Designing a minibinder for a Paenibacillus FTP domain-containing protein

How can a small helical protein grip a surface where oily side chains, charged groups and loop backbone lie side by side? That is the problem posed by this site on an FTP domain-containing protein from Paenibacillus. Covering nonpolar surface is generally favorable, but each polar group taken out of water needs a new partner.

The target sequence is: MLASKMCLSLLISLSVLTQTSEGPPDSKRTQSLVDKLRKESQNSLSVRWSEVTQTPELIEGNLTKPSRHSPEWITYEYFERIKLLYDLKNVKEDLRILSVVPDHNGTRLYLQRLLYGKPVCGEQLVVEIDSRGVLQRIEGALHAGLEMKRLRRPMYAAVTLEEAKRAALAYDSSLKGSAVLRMDSCYLPDRTGVPLVHKITFEKENRTVAVTVHSMTGQVIE

The starting minibinder, 91 residues long, is: SDIKDIGKVFEKGKKHNTTDAEFALIFAQWVEYGVKDPVLKKVLELLVKFFKSKDKEERKKIFKEILEELKKMKGFDEETYEKIKKFLEEK

Backbone model:
């Protein structure tokens, strides 16, 4: 009896230590990080949380000190500090800078969230850095837990983009004859199992229509 | 054909060492996204059960049921059927 209870207590202690040392997010760690960021911003930090994803959808303030480093460096350095808030594992692998656009008061960066090196559908972030190199704003929400929902394994397409286009046209014959604007693949973050999908985008009567096709089964996802 | 679509999932899955849990997830997604053909729906549901099962005797029973339902599929193709059968036997 005593030996059993001692072993259980030791296992619980090791679990807590392992969890703490590996740094998985919990509500206590999230609040501690936000408190630290607020102090570093001289109490200018404002965070609006997404009700859908439970990640920030807007972060504003004087988030960093002035910096002469490149906008890219400033962005990745700050994301390394805040990655817990977005459930990001490796910032440089998980976020790709798509463009860096000058503005009259600074620089705007457009970031694409990645999973296993491929885009996550609809998950982009916009970062604003002022002329002093102070990061002022991060806009956009991400879905958490994507690697776990994918069982920590990438999906490999069994269906080509051309096969997906044919499936889209069979599904919606009104698109026959429409121009195909783009065909690309992304992980669909709000569907069970976060499938890799092919999105076929058509132009119909001055509007865009996208058809989503599961890359393994070839089935259209409504 | 539906049986060839299933065969492609297994062919790609074998090439990339897809796990039982992943196969179950793929076939469950297929069912979730809408299947109107009752034979196809039954096959997919049996495949989900097969890949989720850890009991050897249960898997054997489900395996036999899968084979019976595959033979009922519209567009049945003996070559694809045998490939699916062989793959499931190895599991």
């Amino acid at each position: 009896m005593l030996a059993s209870k001692m072993c259980l207590s030791l296992l619980i202690s090791l679990s807590v230590l392992t969890q703490t040392s590996e740094g998985p997010p919990d509500s206590k760690r999230t609040q501690s990080l936000v408190d630290k960021l607020r102090k570093e911003s001289q109490n200018s930090l404002s965070v609006r949380w997404s009700e859908v994803t439970q990640t920030p959808e807007l972060i504003e303030g004087n988030l960093t000190k002035p910096s002469r480093h490149s906008p890219e460096w400033i962005t990745y350095e700050y994301f390394e500090r805040i990655k817990l808030l977005y459930d990001l594992k490796n910032v440089k692998e998980d976020l790709r800078i798509l463009s860096v656009v000058p503005d009259h008061n600074g620089t705007r960066l457009y970031l694409q969230r990645l999973l296993y090196g491929k885009p996550v559908c609809g998950e982009q972030l916009v970062v604003e850095i002022d002329s002093r190199g102070v990061l002022q704003r991060i806009e956009g929400a991400l879905h958490a837990g994507l690697e776990m929902k994918r069982l920590r394994r990438p999906m490999y397409a069994a269906v080509t983009l051309e096969e997906a286009k044919r499936a889209a046209l069979a599904y919606d014959s009104s698109l026959k004859g429409s121009a195909v604007l783009r065909m690309d693949s992304c992980y669909l973050p709000d569907r069970t199992g976060v499938p890799l999908v092919h999105k076929i985008t058509f132009e119909k009567e001055n509007r865009t229509v996208a058809v989503t096709v599961h890359s393994m089964t070839g089935q259209v996802i409504e | 054909s539906d049986i060839k679509d299933i065969g492609k999932v297994f062919e790609k899955g074998k090439k990339h060492n897809t796990t039982d849990a992943e196969f179950a997830l793929i076939f469950a997604q297929w069912v979730e996204y809408g299947v109107k053909d009752p034979v196809l729906k039954k096959v997919l549901e049996l495949l989900v059960k097969f890949f989720k099962s850890k009991d050897k005797e249960e898997r054997k029973k489900i395996f036999k049921e899968i084979l019976e339902e595959l033979k009922k599929m519209k567009g049945f193709d003996e070559e694809t059927y045998e490939k699916i059968k062989k793959f499931l036997e190895e599991k």

Every structure here is a computer model of the binder with its target, and every outcome is predicted from such models rather than measured. Each step makes one or two replacements in the baseline, the best binder so far.

1. What does Y33L do in the binder's second helix? Predicted affinity is about the same, and the baseline stays. Binder Tyr33 rests against target His214 and Ile221, whereas leucine meets target Gln219 and Ile221. A smaller nonpolar side chain seems able to stand in for the ring.

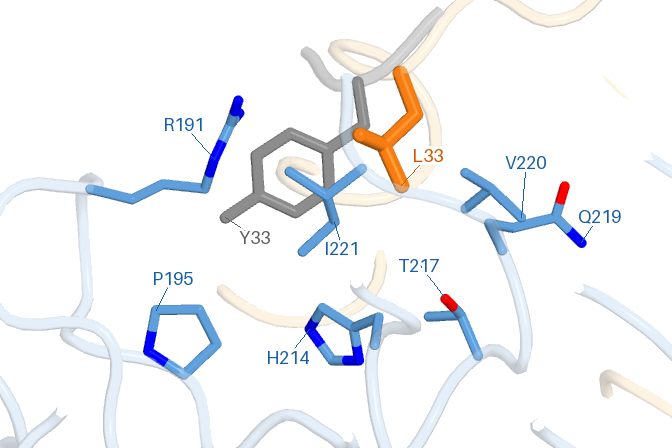
Y33L, with the old side chain in gray, the new in orange, and target residues including His214, Gln219 and Ile221 in blue. Here and below, any dashes link polar atoms that lie close in one sampled model; the description keeps to bonds found in a majority of the models.

2. How does L25K fare on the same helix? It ranks far lower and is dropped. Binder Leu25 lies against target Leu151 and Gly193, and with lysine the binder cannot be placed reliably. A likely reason is the cost of pushing a charge onto this nonpolar patch.

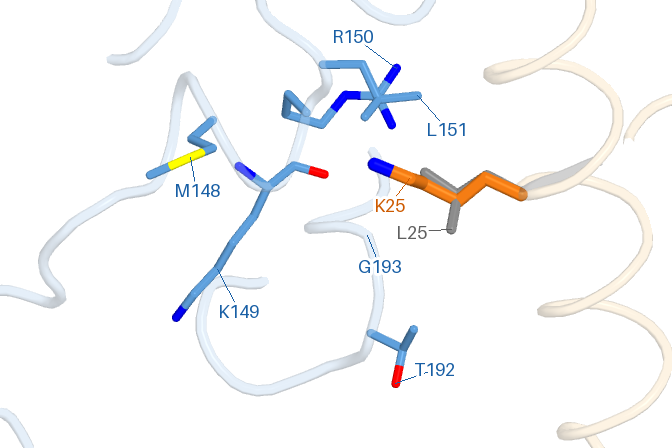
L25K, overlaid on the earlier pose, near target Arg150, Leu151 and Gly193.

3. What follows from Y33R? The variant is expected to be a much weaker binder, so Tyr33 stays. No dependable binding arrangement emerges. Since leucine is tolerated here, the trouble probably lies in arginine's charge or length beside target His214 and Ile221, more than in losing the ring.

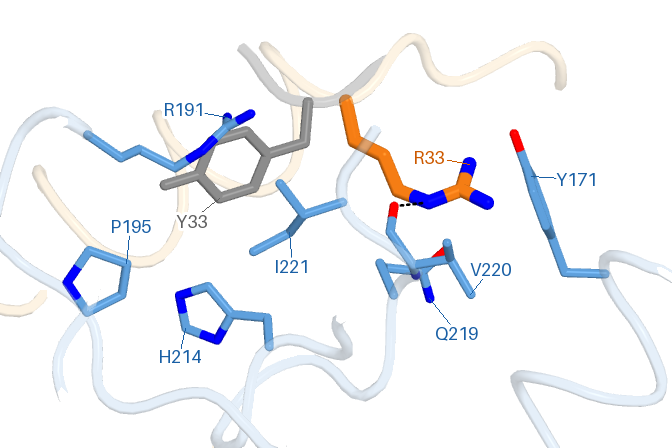
Y33R among target Arg191, His214 and Ile221.

4. What happens when I26M and E32Q come together? Predicted affinity is far lower, and neither is kept. In the baseline, binder Ile26 touches target Met216 and binder Glu32 hydrogen-bonds to target Thr192. The variant's placement is too uncertain to show what becomes of either contact, and the two effects cannot be separated.

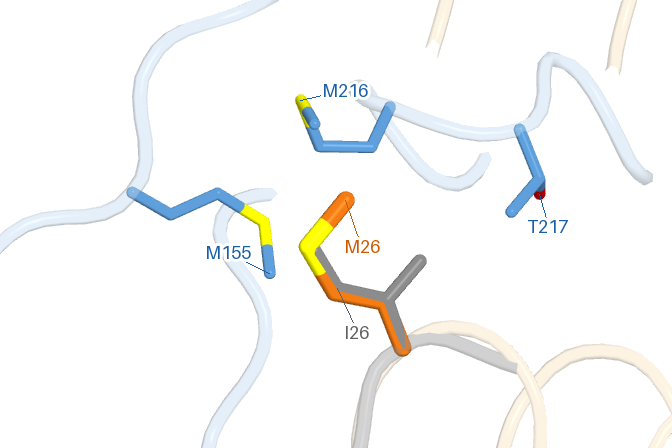
I26M, overlaid on the earlier pose, near target Met155, Met216 and Thr217.

5. What about K12V in the first helix, with N17E in the following loop? The pair ranks higher and becomes the baseline. Binder Lys12 lies along target Ala157, Ala158 and Met216; valine keeps the last two and trades Ala157 for Tyr156. Binder Glu17 preserves the backbone hydrogen bond to target Arg153, while binder Lys8 gains packing and a hydrogen bond with target Ala158. Valine may fit more snugly, and glutamate may complement the nearby positive charge, but neither is tested alone.

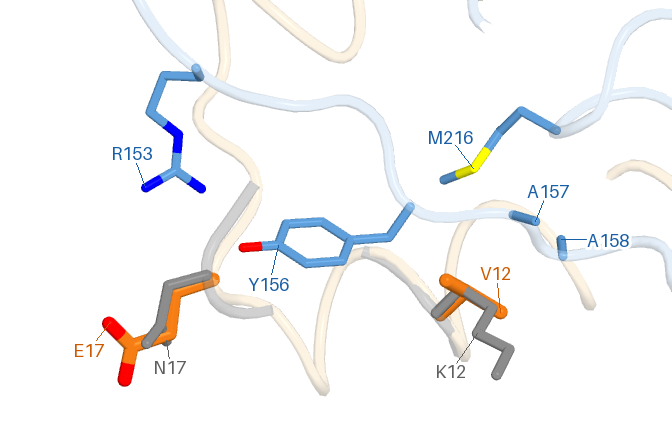
K12V and N17E with target Arg153, Tyr156, Ala158 and Met216.

6. Where do E17I and I26E leave the design? It ranks far lower, and both are discarded. Binder Glu26 forms a salt bridge with target Arg150 and touches target Met155 and Met216. However, binder Ile17 loses the backbone bond to target Arg153, binder Val12 leaves Met216, and binder Gln29 exchanges its hydrogen bond to target Thr192 for packing. A new salt bridge apparently cannot pay for these disturbances and for a charge set beside methionines.

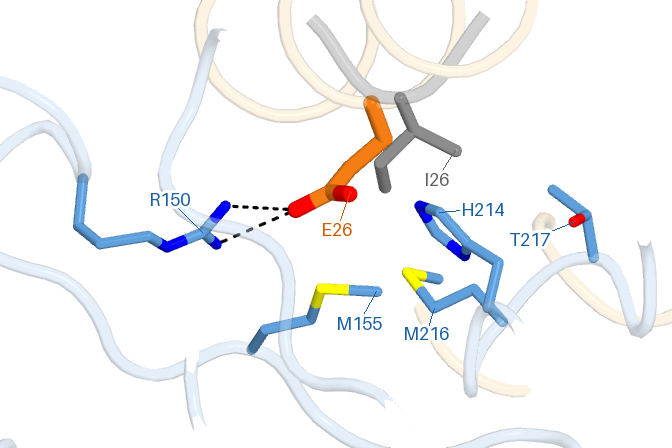
I26E beside target Arg150, Met155 and Met216.

7. What is the effect of I26V with K52M? This design is expected to be a stronger binder, and both replacements carry forward. The smaller binder Val26 still reaches target Met216. In the binder's third helix, Met52 settles against target Ile12, where lysine has no lasting partner. Either an easier fit or the added nonpolar contact could account for the gain.

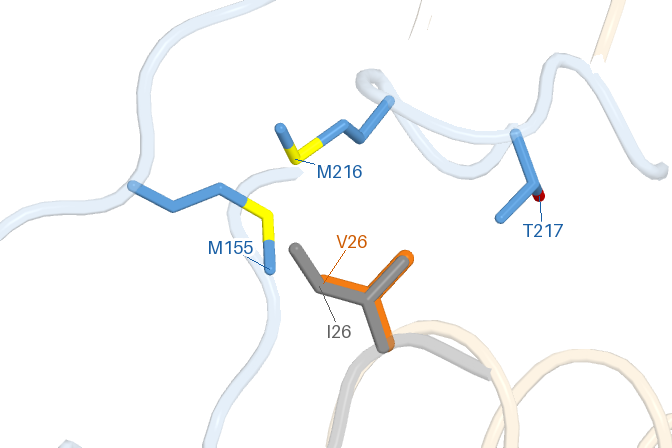
I26V, with the old binder overlaid on the new pose, near target Met155, Met216 and Thr217.

8. Does the charge reversal E32R matter? Predicted affinity hardly moves, so the baseline holds. Binder Glu32 now only grazes target Ser9 and Thr192, and arginine grazes just Thr192, while binder Gln29 adds packing against target His214. Such light contact may explain why either charge is accepted.

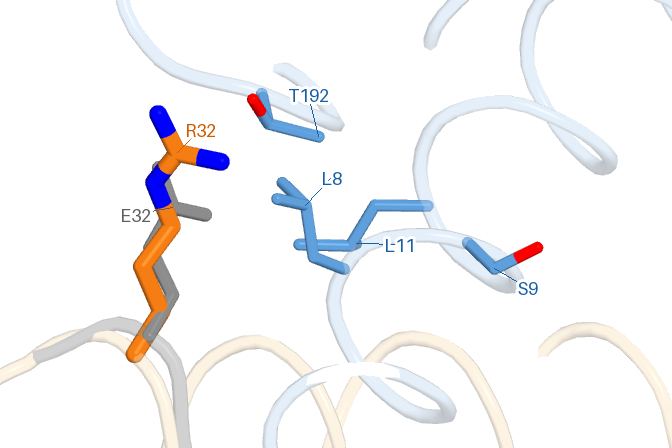
E32R near target Ser9 and Thr192.

9. How do two threonines, V9T and L25T, compare with the baseline? They rank far lower and are set aside. Binder Thr9 keeps valine's contact with target Met216 and adds a hydrogen bond to its backbone, but binder Val12 loses touch with that methionine. Binder Thr25 only brushes target Leu151 and no longer covers target Gly193. Lost nonpolar packing is a plausible cause, though either replacement could be responsible.

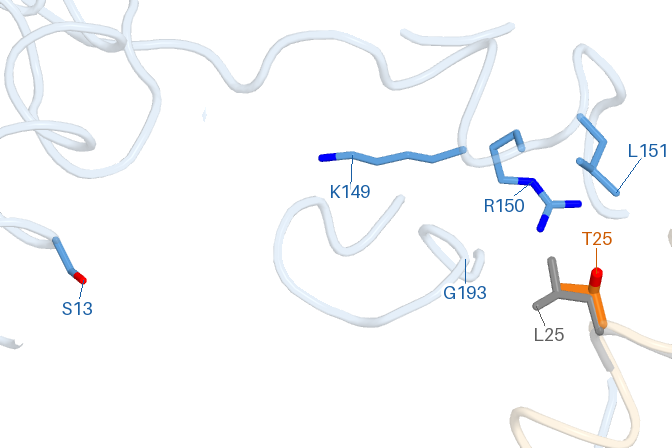
L25T facing target Leu151 and Gly193.

10. What comes of V26D with Y33F? A much weaker binder is expected, with no trustworthy model of the complex, and the baseline is unchanged. Aspartate is the likelier cause, since it puts a charge where binder Val26 meets target Met216, and binder position 33 tolerates leucine, which also lacks a hydroxyl. That remains an inference.

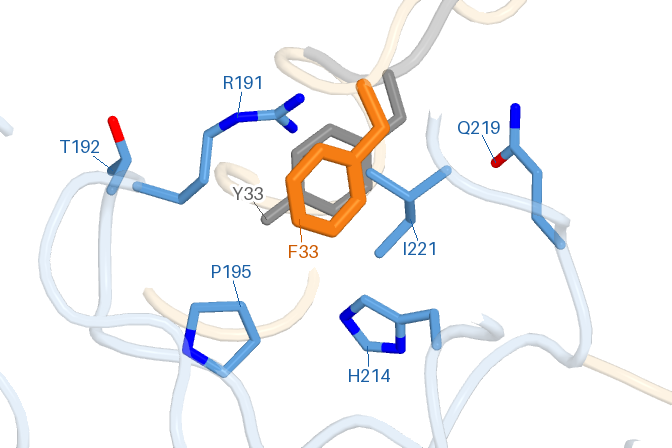
Y33F among target Pro195, His214 and Ile221.

11. How does the first helix respond to K8W and H16I? Predicted affinity is far lower, and neither carries forward. Binder Lys8 forms a salt bridge with target Glu163, which tryptophan cannot do. Binder His16 leans on target Tyr156 and has a backbone hydrogen bond to target Arg153. The variant finds no convincing position, so it is unclear which replacement matters more.

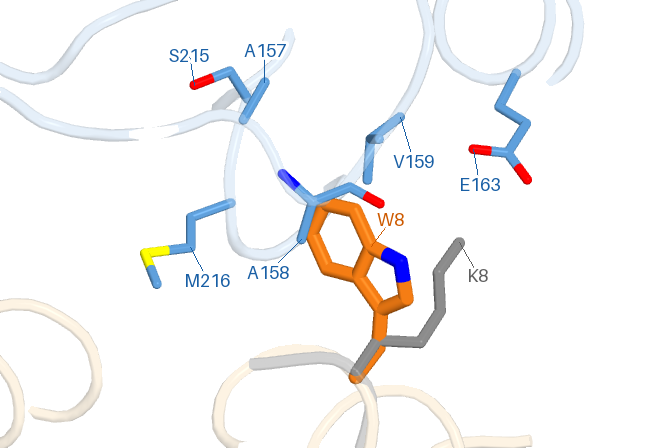
K8W, overlaid on the earlier pose, near target Ala158, Glu163 and Met216.

12. What do A21L and Q29G do together? The ranking is about level, and the baseline stays. Binder Leu21 makes fuller contact with target Leu151 than alanine does, while binder Gly29 gives up glutamine's hydrogen bonds to target Thr192 and His214. Binder Val9 also gains target Thr217 as binder Val26 loses target Met216. Gains and losses may cancel.

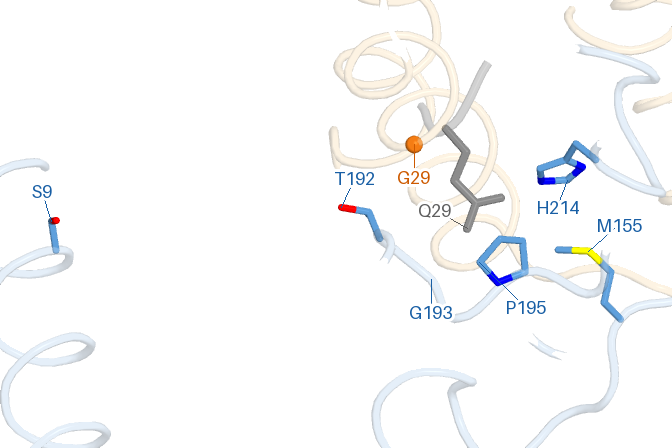
Q29G near target Thr192, Gly193 and His214.

13. What does L25V change? Predicted affinity is much the same, and Leu25 is retained. Valine only skims target Ile12, Leu151 and Gly193, and binder Tyr33 gains a hydrogen bond to the backbone of target Thr192. Valine and threonine are similar in size, so the loss in step 9 more likely reflects polarity at position 25, or V9T, than shortening alone.

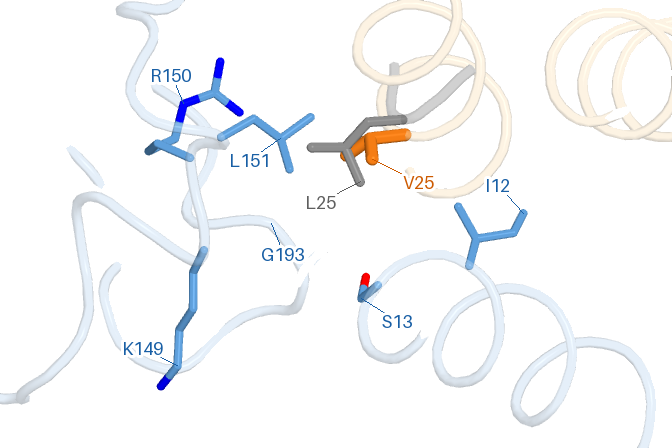
L25V facing target Ile12, Leu151 and Gly193.

14. What if A28Q accompanies E32R? The variant ranks lower and is not kept. Binder Ala28 nestles against target Ser9 and has a backbone hydrogen bond to it, whereas glutamine holds no steady contact. Binder Arg32 again grazes target Thr192. Because E32R alone is neutral on this baseline, A28Q is implicated, perhaps because the close approach needs a small side chain.

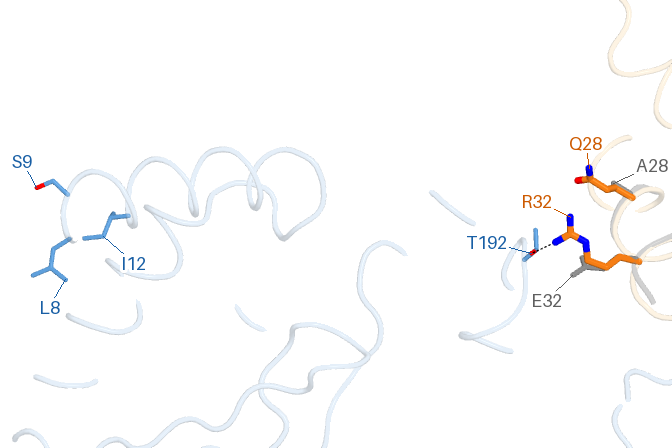
A28Q and E32R with target Ser9, Ile12 and Thr192.

15. How do V12R and H16Y fare? Binding is expected to be about as strong, so the baseline remains. Binder Arg12 touches target Ala158 and Met216 and hydrogen-bonds to the latter's backbone, while binder Tyr16 covers target Tyr156 and Ala158 without histidine's bond to target Arg153. Among other shifts, binder Asp5 gains a hydrogen bond to target Gln219, but binder Lys8 loses its salt bridge. This looks like an even trade.

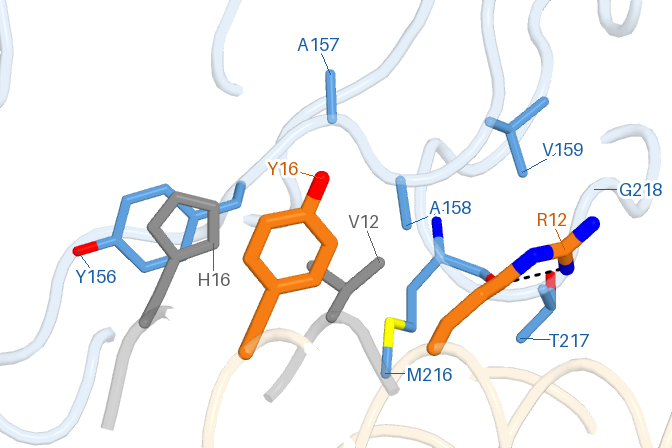
V12R and H16Y beside target Tyr156, Ala158 and Met216.

16. What does E45D do in the third helix? It ranks about the same and is not adopted. Both side chains make only glancing contact with target Leu8, so shortening this one while keeping its charge probably alters little.

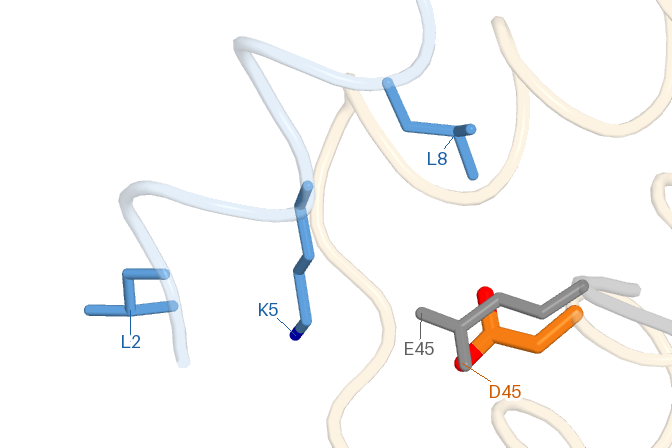
E45D near target Leu2, Lys5 and Leu8.

17. What results from D5E with E32Q? Predicted affinity is lower, and both are dropped. Binder position 5 loses a faint contact with target Gln219, and position 32 one with target Ser9. Farther away, binder Leu25 slips off target Leu151 and binder Glu45 meets target Cys7. These shifts do not clearly explain the result.

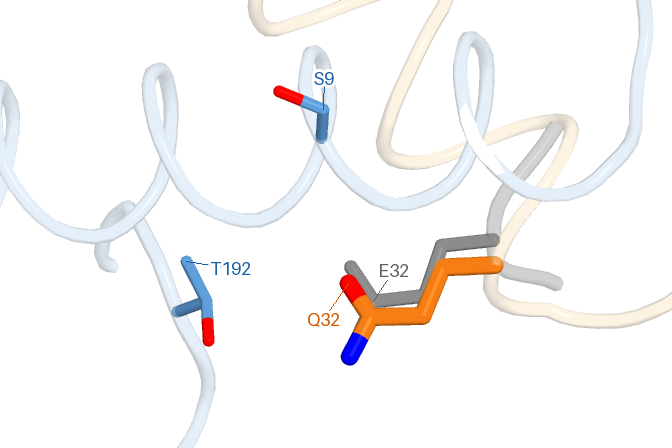
E32Q near target Ser9 and Thr192.

18. How does D5Q compare? It is expected to be a stronger binder and becomes the baseline. Binder Asp5 scarcely reaches target Thr217 and Gln219, whereas glutamine lies against Thr217 and hydrogen-bonds to the backbone of target Met216. Its amide can donate a hydrogen bond to a backbone carbonyl, which may be its advantage over both aspartate and glutamate.

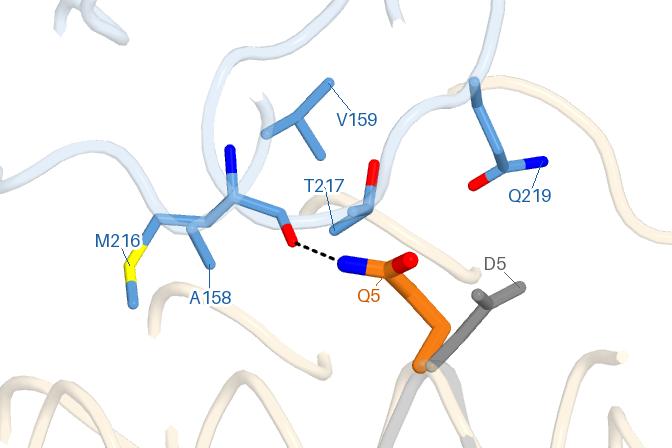
D5Q beside target Met216, Thr217 and Gln219.

The best design overall carries D5Q, K12V, N17E, I26V and K52M. It ranks far higher than the start, and its interface is modeled with confidence.

Its sequence is: SDIKQIGKVFEVGKKHETTDAEFALVFAQWVEYGVKDPVLKKVLELLVKFFMSKDKEERKKIFKEILEELKKMKGFDEETYEKIKKFLEEK

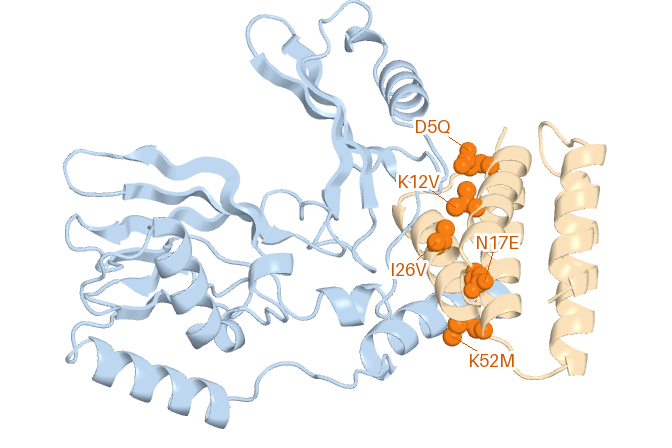
The whole final complex, with the target in pale blue, the binder in pale orange, and side chains that differ from the start as orange spheres.

What, then, does this target want? The predictions favor compact nonpolar side chains around target Met216, supplied by binder Val9, Val12 and Val26, although position 12 also accepts arginine alongside Tyr16. They favor leucine or valine at binder position 25, facing target Leu151, and tyrosine or leucine at position 33, against target Ile221. Position 28 seems best left small. Binder Met52 arrives in a favorable pair, but its contact does not persist in the final model.

Around this core, the favored design offers matched polar partners: binder Gln5 for the backbone of target Met216, binder Lys8 for target Glu163, and binder Gln29 for target Thr192 and His214. Binder His16, Glu17 and Glu22 hold target Arg153, and binder Trp30 covers target Thr217 and Gln219, though Glu22 and Trp30 are never varied.

The predictions argue most directly against lysine at binder position 25 and arginine at 33. Paired replacements also cast doubt on acids or methionine at 26, glutamine at 32, threonines at 9 and 25, and K8W with H16I. In these models, an extra hydrogen bond or salt bridge does not raise predicted affinity when it comes with the loss of nearby nonpolar packing.